# Tuning a minibinder against a Methylorubrum DUF6894 protein

The starting design is an 81-residue minibinder that lays one of its strands alongside a strand of its target, a DUF6894 domain-containing protein from Methylorubrum.

Target sequence: MTVQRYHFHCVGRGGDAVFDLTGRWVARPRALGLQADRIARAVMDGAPGTDWTDWLVDVHDARGRRVLVRAFEDARSAK

Starting design: MDEVDLKGLSPEEAFKKVIDDAAEKSYEHLKKNGVDEVEIQEKLKNIKELKQRGDLKFSSDFNVFLRVKKDGSVKAFVERQ

In the binder's first strand, Val64, Leu66 and Val68 form backbone hydrogen bonds with target Leu21, Phe19 and Ala17, respectively. Between them, binder Phe65 rests against target Val18, Asp20 and Ile39, while binder Arg67 makes a salt bridge to target Asp16.

Every structure and outcome here comes from computation, with nothing measured at the bench. Residues belong to the binder unless marked as the target's, and each mutant is built from, and compared with, the best design so far.

## 1. V64A, F65M, Q81E

Problem: What happens when V64A and F65M alter the first strand and Q81E changes the last residue?

Solution: Predicted affinity decreases. Originally, Val64 meets target Thr22, Phe65 meets target Val18 and Ile39, and Gln81 meets target Arg24. The mutant cannot be placed reliably, so lost hydrophobic packing is only a possible cause.

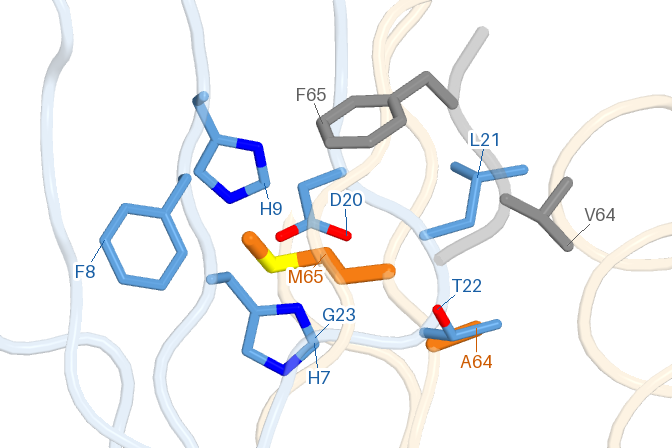
V64A and F65M, overlaid on the earlier pose near target Asp20, Leu21 and Thr22, with old side chains gray, new ones orange and target residues blue. The close-ups each come from a single predicted structure, whose polar contacts are dashed; the description keeps to bonds found in a majority of the models.

## 2. L66V

Problem: Does the first strand suit the shorter, beta-branched side chain of L66V?

Solution: This mutant is predicted to bind more weakly. Leu66 reaches target Leu21, and valine may fill that space less well in this design, though its pose is too uncertain to tell.

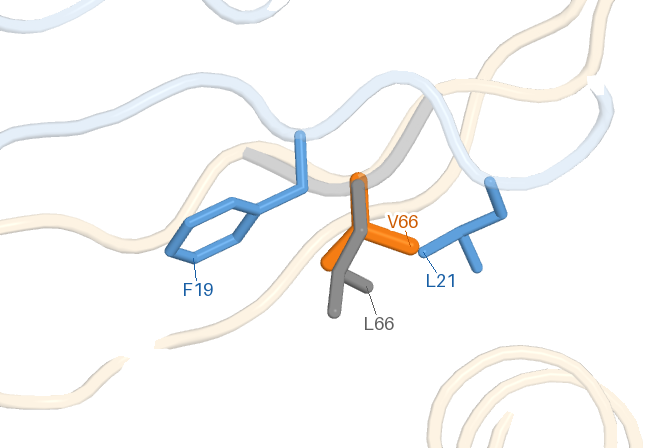
L66V beside target Phe19 and Leu21.

## 3. K43N

Problem: What does K43N do by removing a positive charge from the second helix?

Solution: It is predicted to boost binding and is carried forward. Neither lysine nor asparagine touches the target consistently, so the contacts leave the gain unexplained.

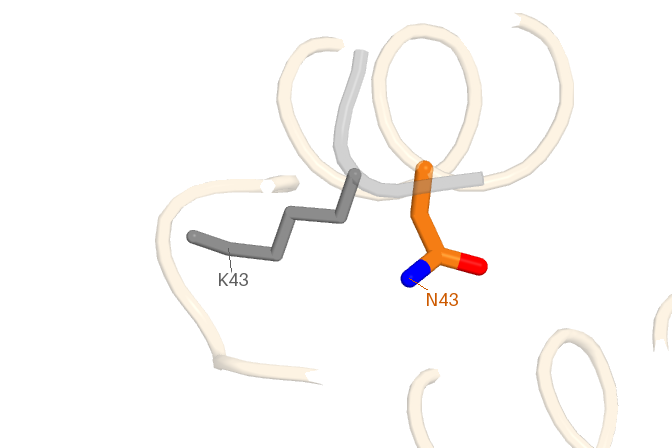
K43N, with the old binder overlaid on the new pose and no target residue nearby.

## 4. D2E, F65I, R80Q

Problem: How does F65I in the first strand fare with D2E and R80Q near the chain ends?

Solution: The modelled interface deteriorates sharply, leaving no dependable pose. Beforehand, Asp2 only grazes the target and Arg80 has a backbone hydrogen bond to target Arg24. Losing the broad Phe65 ring is a plausible cause, but it is not isolated.

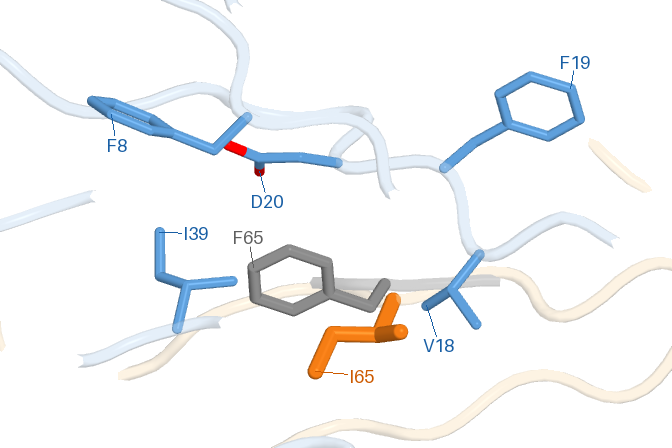
F65I among target Val18, Asp20 and Ile39.

## 5. E3I

Problem: What follows when E3I makes the N-terminal loop more hydrophobic?

Solution: The mutation is predicted to diminish binding. Glu3 has a salt bridge to target Arg5 and a backbone hydrogen bond with target Ala62. Isoleucine loses both. It leans on target Ala62 and Gly64, and Met1 gains target Phe19 and Leu21, but this apparently fails to compensate.

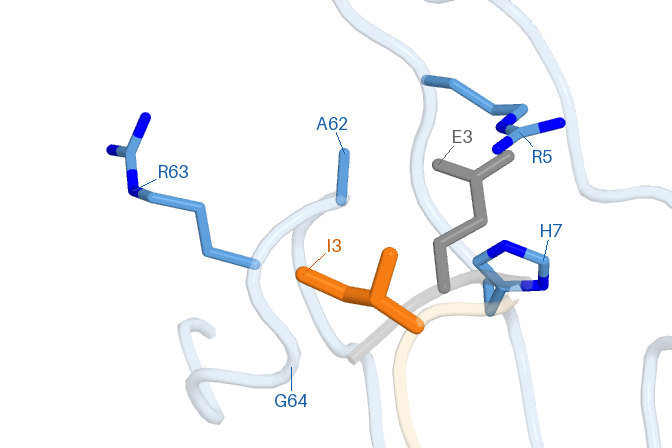
E3I near target Arg5, Ala62 and Gly64.

## 6. D21L, I47L, E49D

Problem: How do D21L in the first helix and I47L and E49D in the second affect the complex?

Solution: They are predicted to destabilize it greatly. None of the original residues has a lasting target contact, and the mutant's placement is uncertain. Disturbed helices could be responsible, but the contacts cannot say.

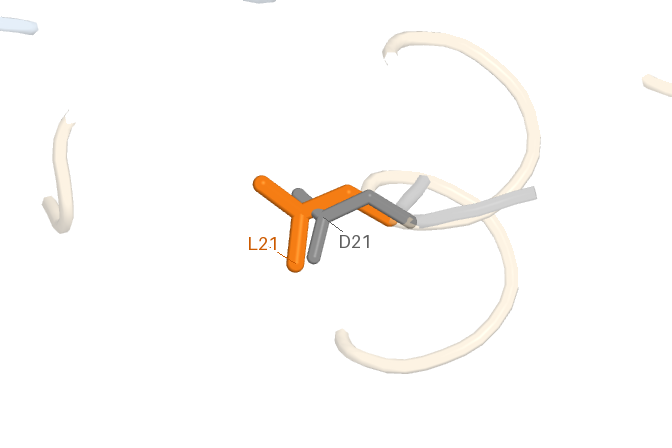
D21L, overlaid on the earlier pose with no target residue nearby.

## 7. Q81E

Problem: What does Q81E do alone at the C-terminus?

Solution: Predicted affinity falls. Glutamate keeps glutamine's packing against target Arg24 and adds salt bridges to target Arg24 and Arg38, so the contacts do not explain the loss. Exposed ion pairs often repay little of the cost of shedding water.

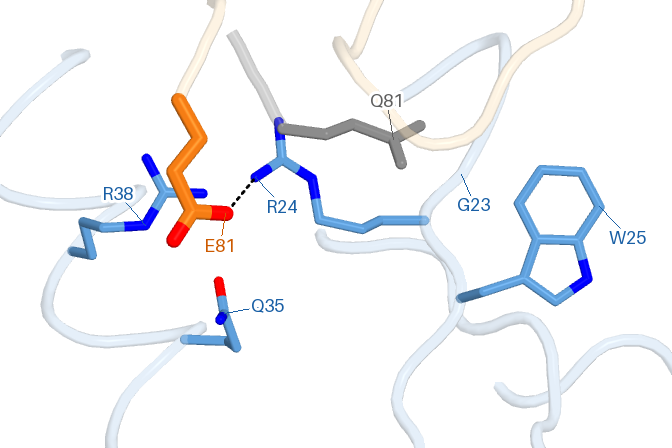
Q81E beside target Arg24 and Arg38.

## 8. E3M, H29S, K70L

Problem: What comes of combining the loop mutations E3M and K70L with H29S in the first helix?

Solution: Much weaker binding is predicted, with no trustworthy pose. The mutant gives up the Glu3 charge that pairs with target Arg5, the His29 ring that hydrogen-bonds to the target Gly15 backbone, and the lysine lying against target Gly14. Any of these could matter.

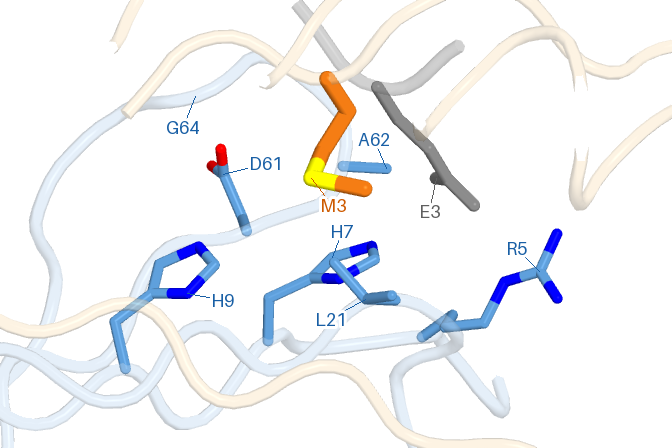
E3M, overlaid on the earlier pose near target Arg5, His7 and Ala62.

## 9. L30Y, F65M, K75R

Problem: How does L30Y in the first helix work with the strand mutations F65M and K75R?

Solution: Predicted affinity drops steeply. Leu30 originally touches target Gly15, and Lys75 skims target Gly46. Flexible methionine may be a poor substitute for the flat Phe65 ring, but the mutant has no reliable pose to confirm this.

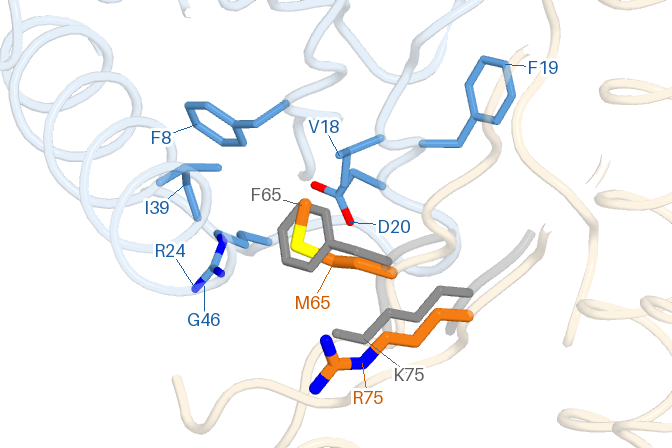
F65M and K75R with target Val18, Ile39 and Gly46.

## 10. E3I, L30H, F62D

Problem: What if E3I comes with L30H in the first helix and F62D just before the first strand?

Solution: The modelled interface improves greatly, making this the best design so far. The binder shifts, and Ile3 packs against target Val11 in place of the old salt bridge. Met1 joins it there, while Val4 and Leu6 settle on target Phe19. Position 30 releases target Gly15, Val18 leaves target Leu21, and position 62 still only brushes target Thr22.

The new hydrophobic cluster may explain the gain. Since E3I alone lowers predicted affinity, one or both of its companions appear necessary.

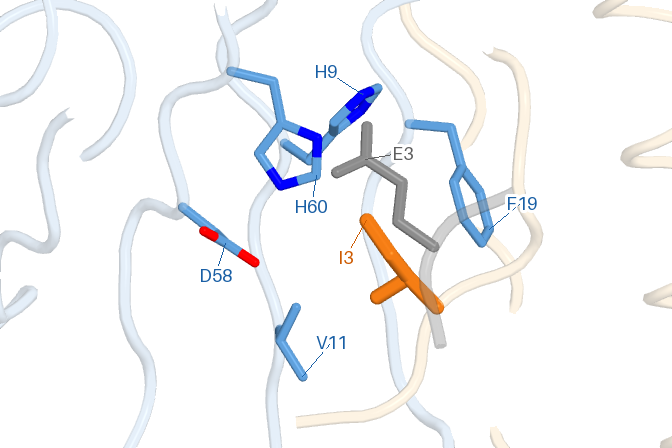
E3I near target Val11 and Phe19, with the old binder overlaid on the new pose.

## 11. F15R, K70R, Q81K

Problem: What do the basic residues of F15R in the first helix and K70R and Q81K in loops bring?

Solution: They are predicted to destabilize the complex. The binder adopts a different pose in which none holds a steady contact. Phe15's packing on target Leu21 and Gln81's on target Arg24 both disappear, which may account for the decline.

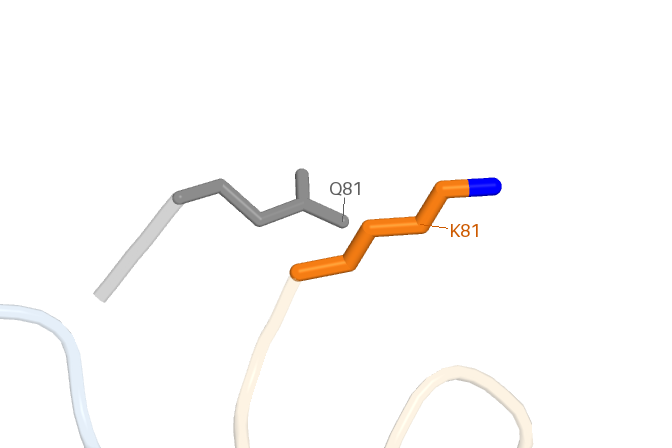
Q81K, with the old binder overlaid on the new pose and no target residue nearby.

## 12. F15M, K25E, E79W

Problem: How do F15M and K25E in the first helix combine with E79W in the second strand?

Solution: The modelled interface deteriorates badly. Trp79 reaches target Ile39 and Ala42 but sacrifices salt bridges to target Arg24 and Arg38. Met15 lets go of target Leu21, and Glu25 touches target Phe19 instead of hydrogen-bonding to target Gly15. The pose shifts, and Met1, Val4 and Leu6 lose their cluster contacts, probably adding to the cost.

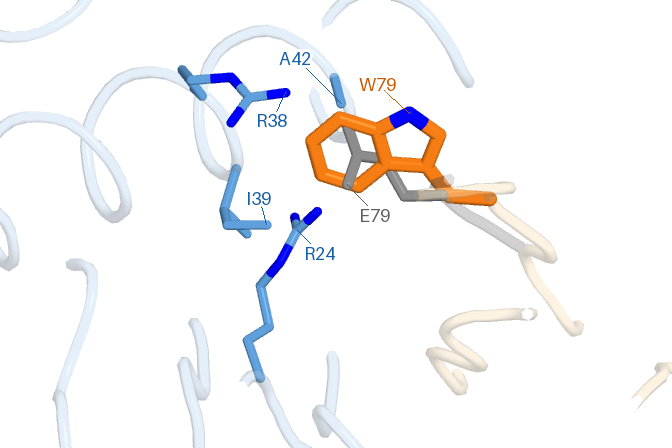
E79W among target Arg24, Arg38, Ile39 and Ala42.

## 13. L6P, F15E, R80N

Problem: What is the effect of L6P and R80N in the terminal loops, together with F15E?

Solution: Predicted affinity decreases. In a shifted pose, Pro6 loses target Phe19 and Glu15 loses target Leu21, while position 80 stays peripheral. Proline and a charged residue seem less able to cover these nonpolar side chains.

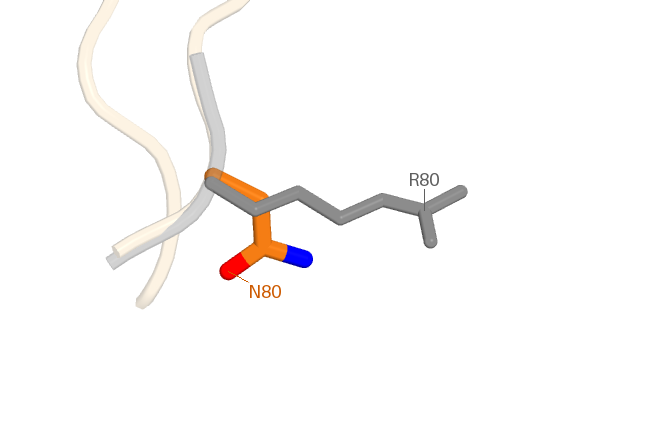
R80N, with no target residue close enough to show.

## 14. Q52E

Problem: Does the negative charge that Q52E adds to the second helix matter?

Solution: Predicted affinity is essentially unchanged, and the mutation is not kept. Neither side chain engages the target steadily, although Lys70 picks up a contact with target Asp16.

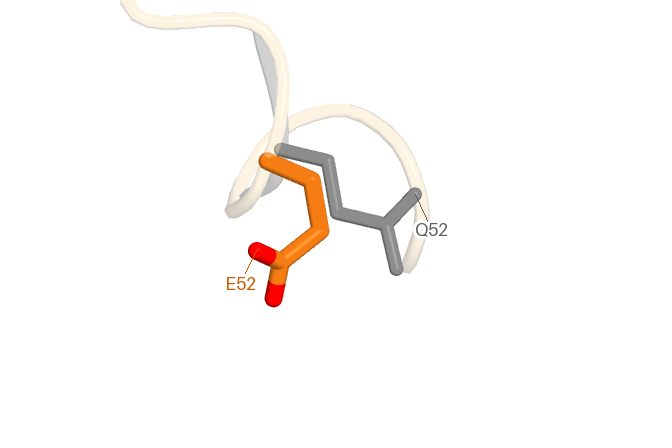
Q52E, with no target residue in range.

## 15. L56P

Problem: What happens when L56P puts proline in the loop after the second helix?

Solution: It is predicted to diminish binding severely. Neither residue has a stable target contact, yet the binder moves: Met1 leaves target Val11, and Val4 and Leu6 leave target Phe19. Proline restricts the backbone and may reshape the loop leading to the first strand.

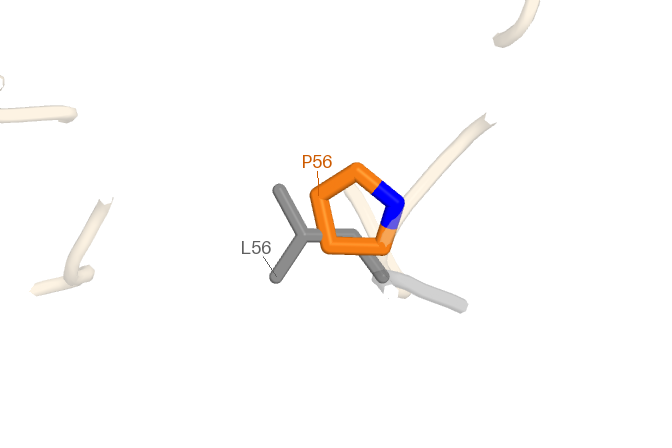
L56P, with the old binder overlaid on the new pose and no target residue nearby.

## 16. L66V

Problem: How does L66V behave in the first strand of the best design so far?

Solution: The mutant is predicted to bind more tightly and is carried forward. Valine keeps the backbone bond to target Phe19 and the packing on target Leu21. Ile3 gains target Asp58 and His60, and Met1 moves from target Val11 to target Phe19, while Val4 and Phe58 give up contacts.

Mutant 2 goes the opposite way with the same mutation, suggesting that the preferred size here depends on the surrounding design.

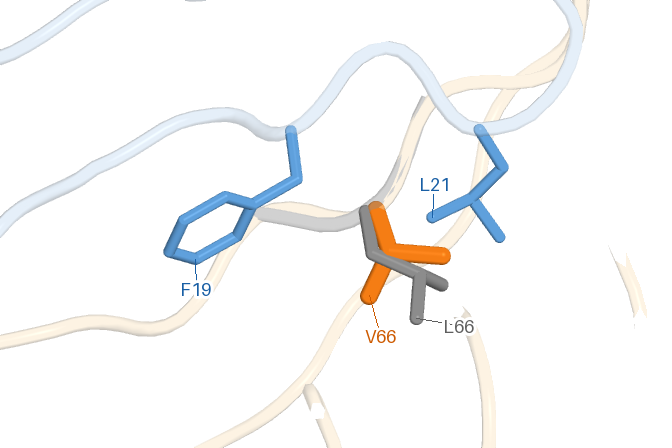
L66V next to target Phe19 and Leu21.

## 17. V66M

Problem: What does the longer, more flexible side chain of V66M do there?

Solution: The modelled interface deteriorates. Methionine preserves the local contacts, but Ile3 loses target Asp58 and His60, and Met1 returns to target Val11. Position 66 seems to influence how the N-terminal loop sits.

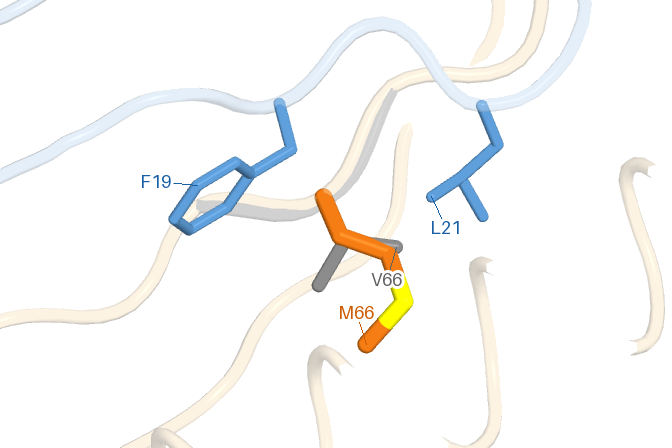
V66M alongside target Phe19 and Leu21.

## 18. R67H

Problem: How does R67H, one step along the strand, affect binding?

Solution: Weaker binding is predicted. Histidine still touches target Val18, but the salt bridge to target Asp16 becomes a hydrogen bond. A shorter, mostly neutral side chain probably complements that carboxylate less well.

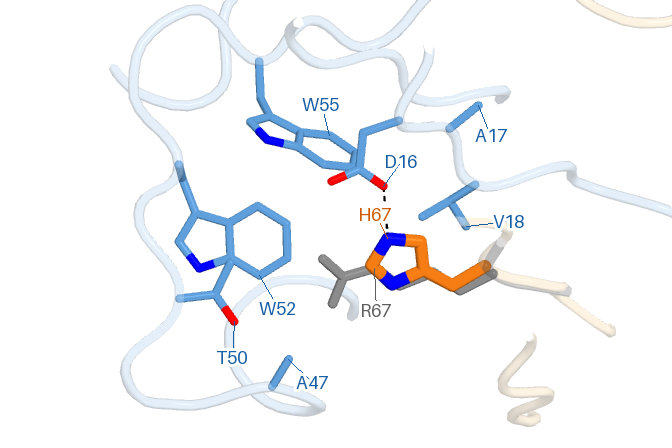
R67H near target Asp16, Val18 and Trp55.

## 19. V18H, F65Y, F77K

Problem: What results from adding polarity through V18H in the first helix and F65Y and F77K in the strands?

Solution: The trio is predicted to destabilize the complex strongly, and no clear pose emerges. Beforehand, binder Val18 covers target Phe19, and both phenylalanines press on target Val18. Burying polar groups there is likely costly, though no single mutation can be blamed.

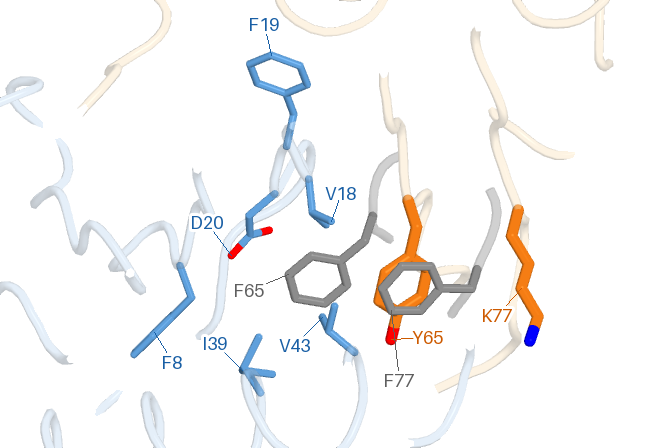
F65Y and F77K, overlaid on the earlier pose near target Val18, Asp20 and Ile39.

## What this target wants

The overall best design is mutant 16, carrying E3I, L30H, K43N, F62D and L66V. It has a confidently modelled interface and is predicted to bind much more tightly than the start.

Final design: MDIVDLKGLSPEEAFKKVIDDAAEKSYEHHKKNGVDEVEIQENLKNIKELKQRGDLKFSSDDNVFVRVKKDGSVKAFVERQ

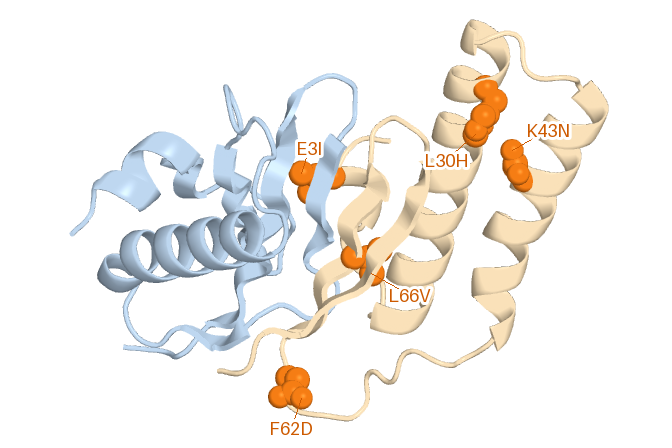
The final complex, with the target pale blue, the binder pale orange and side chains that differ from the start as orange spheres.

The predictions favor a strand whose positions 64, 66 and 68 pair with the target backbone from Leu21 to Ala17, preceded by Asn63 hydrogen-bonding to target Asp20, Thr22 and Arg24. They prefer arginine at 67, opposite target Asp16, and compact valine at 66 once the other mutations are present.

Around that strand, they favor hydrophobic cover: Met1, Ile3, Leu6 and Val18 over target Phe19, Phe15 over target Leu21, and Phe65 and Phe77 over target Val18. Every mutant replacing Phe15 or Phe65 has lower predicted affinity, although each also carries other mutations.

The predictions argue against proline at 56, methionine at 66, histidine at 67 and glutamate at 81, despite the last one's added salt bridges. They also favor giving up Glu3's salt bridge only when the N-terminal loop can repack around target Phe19.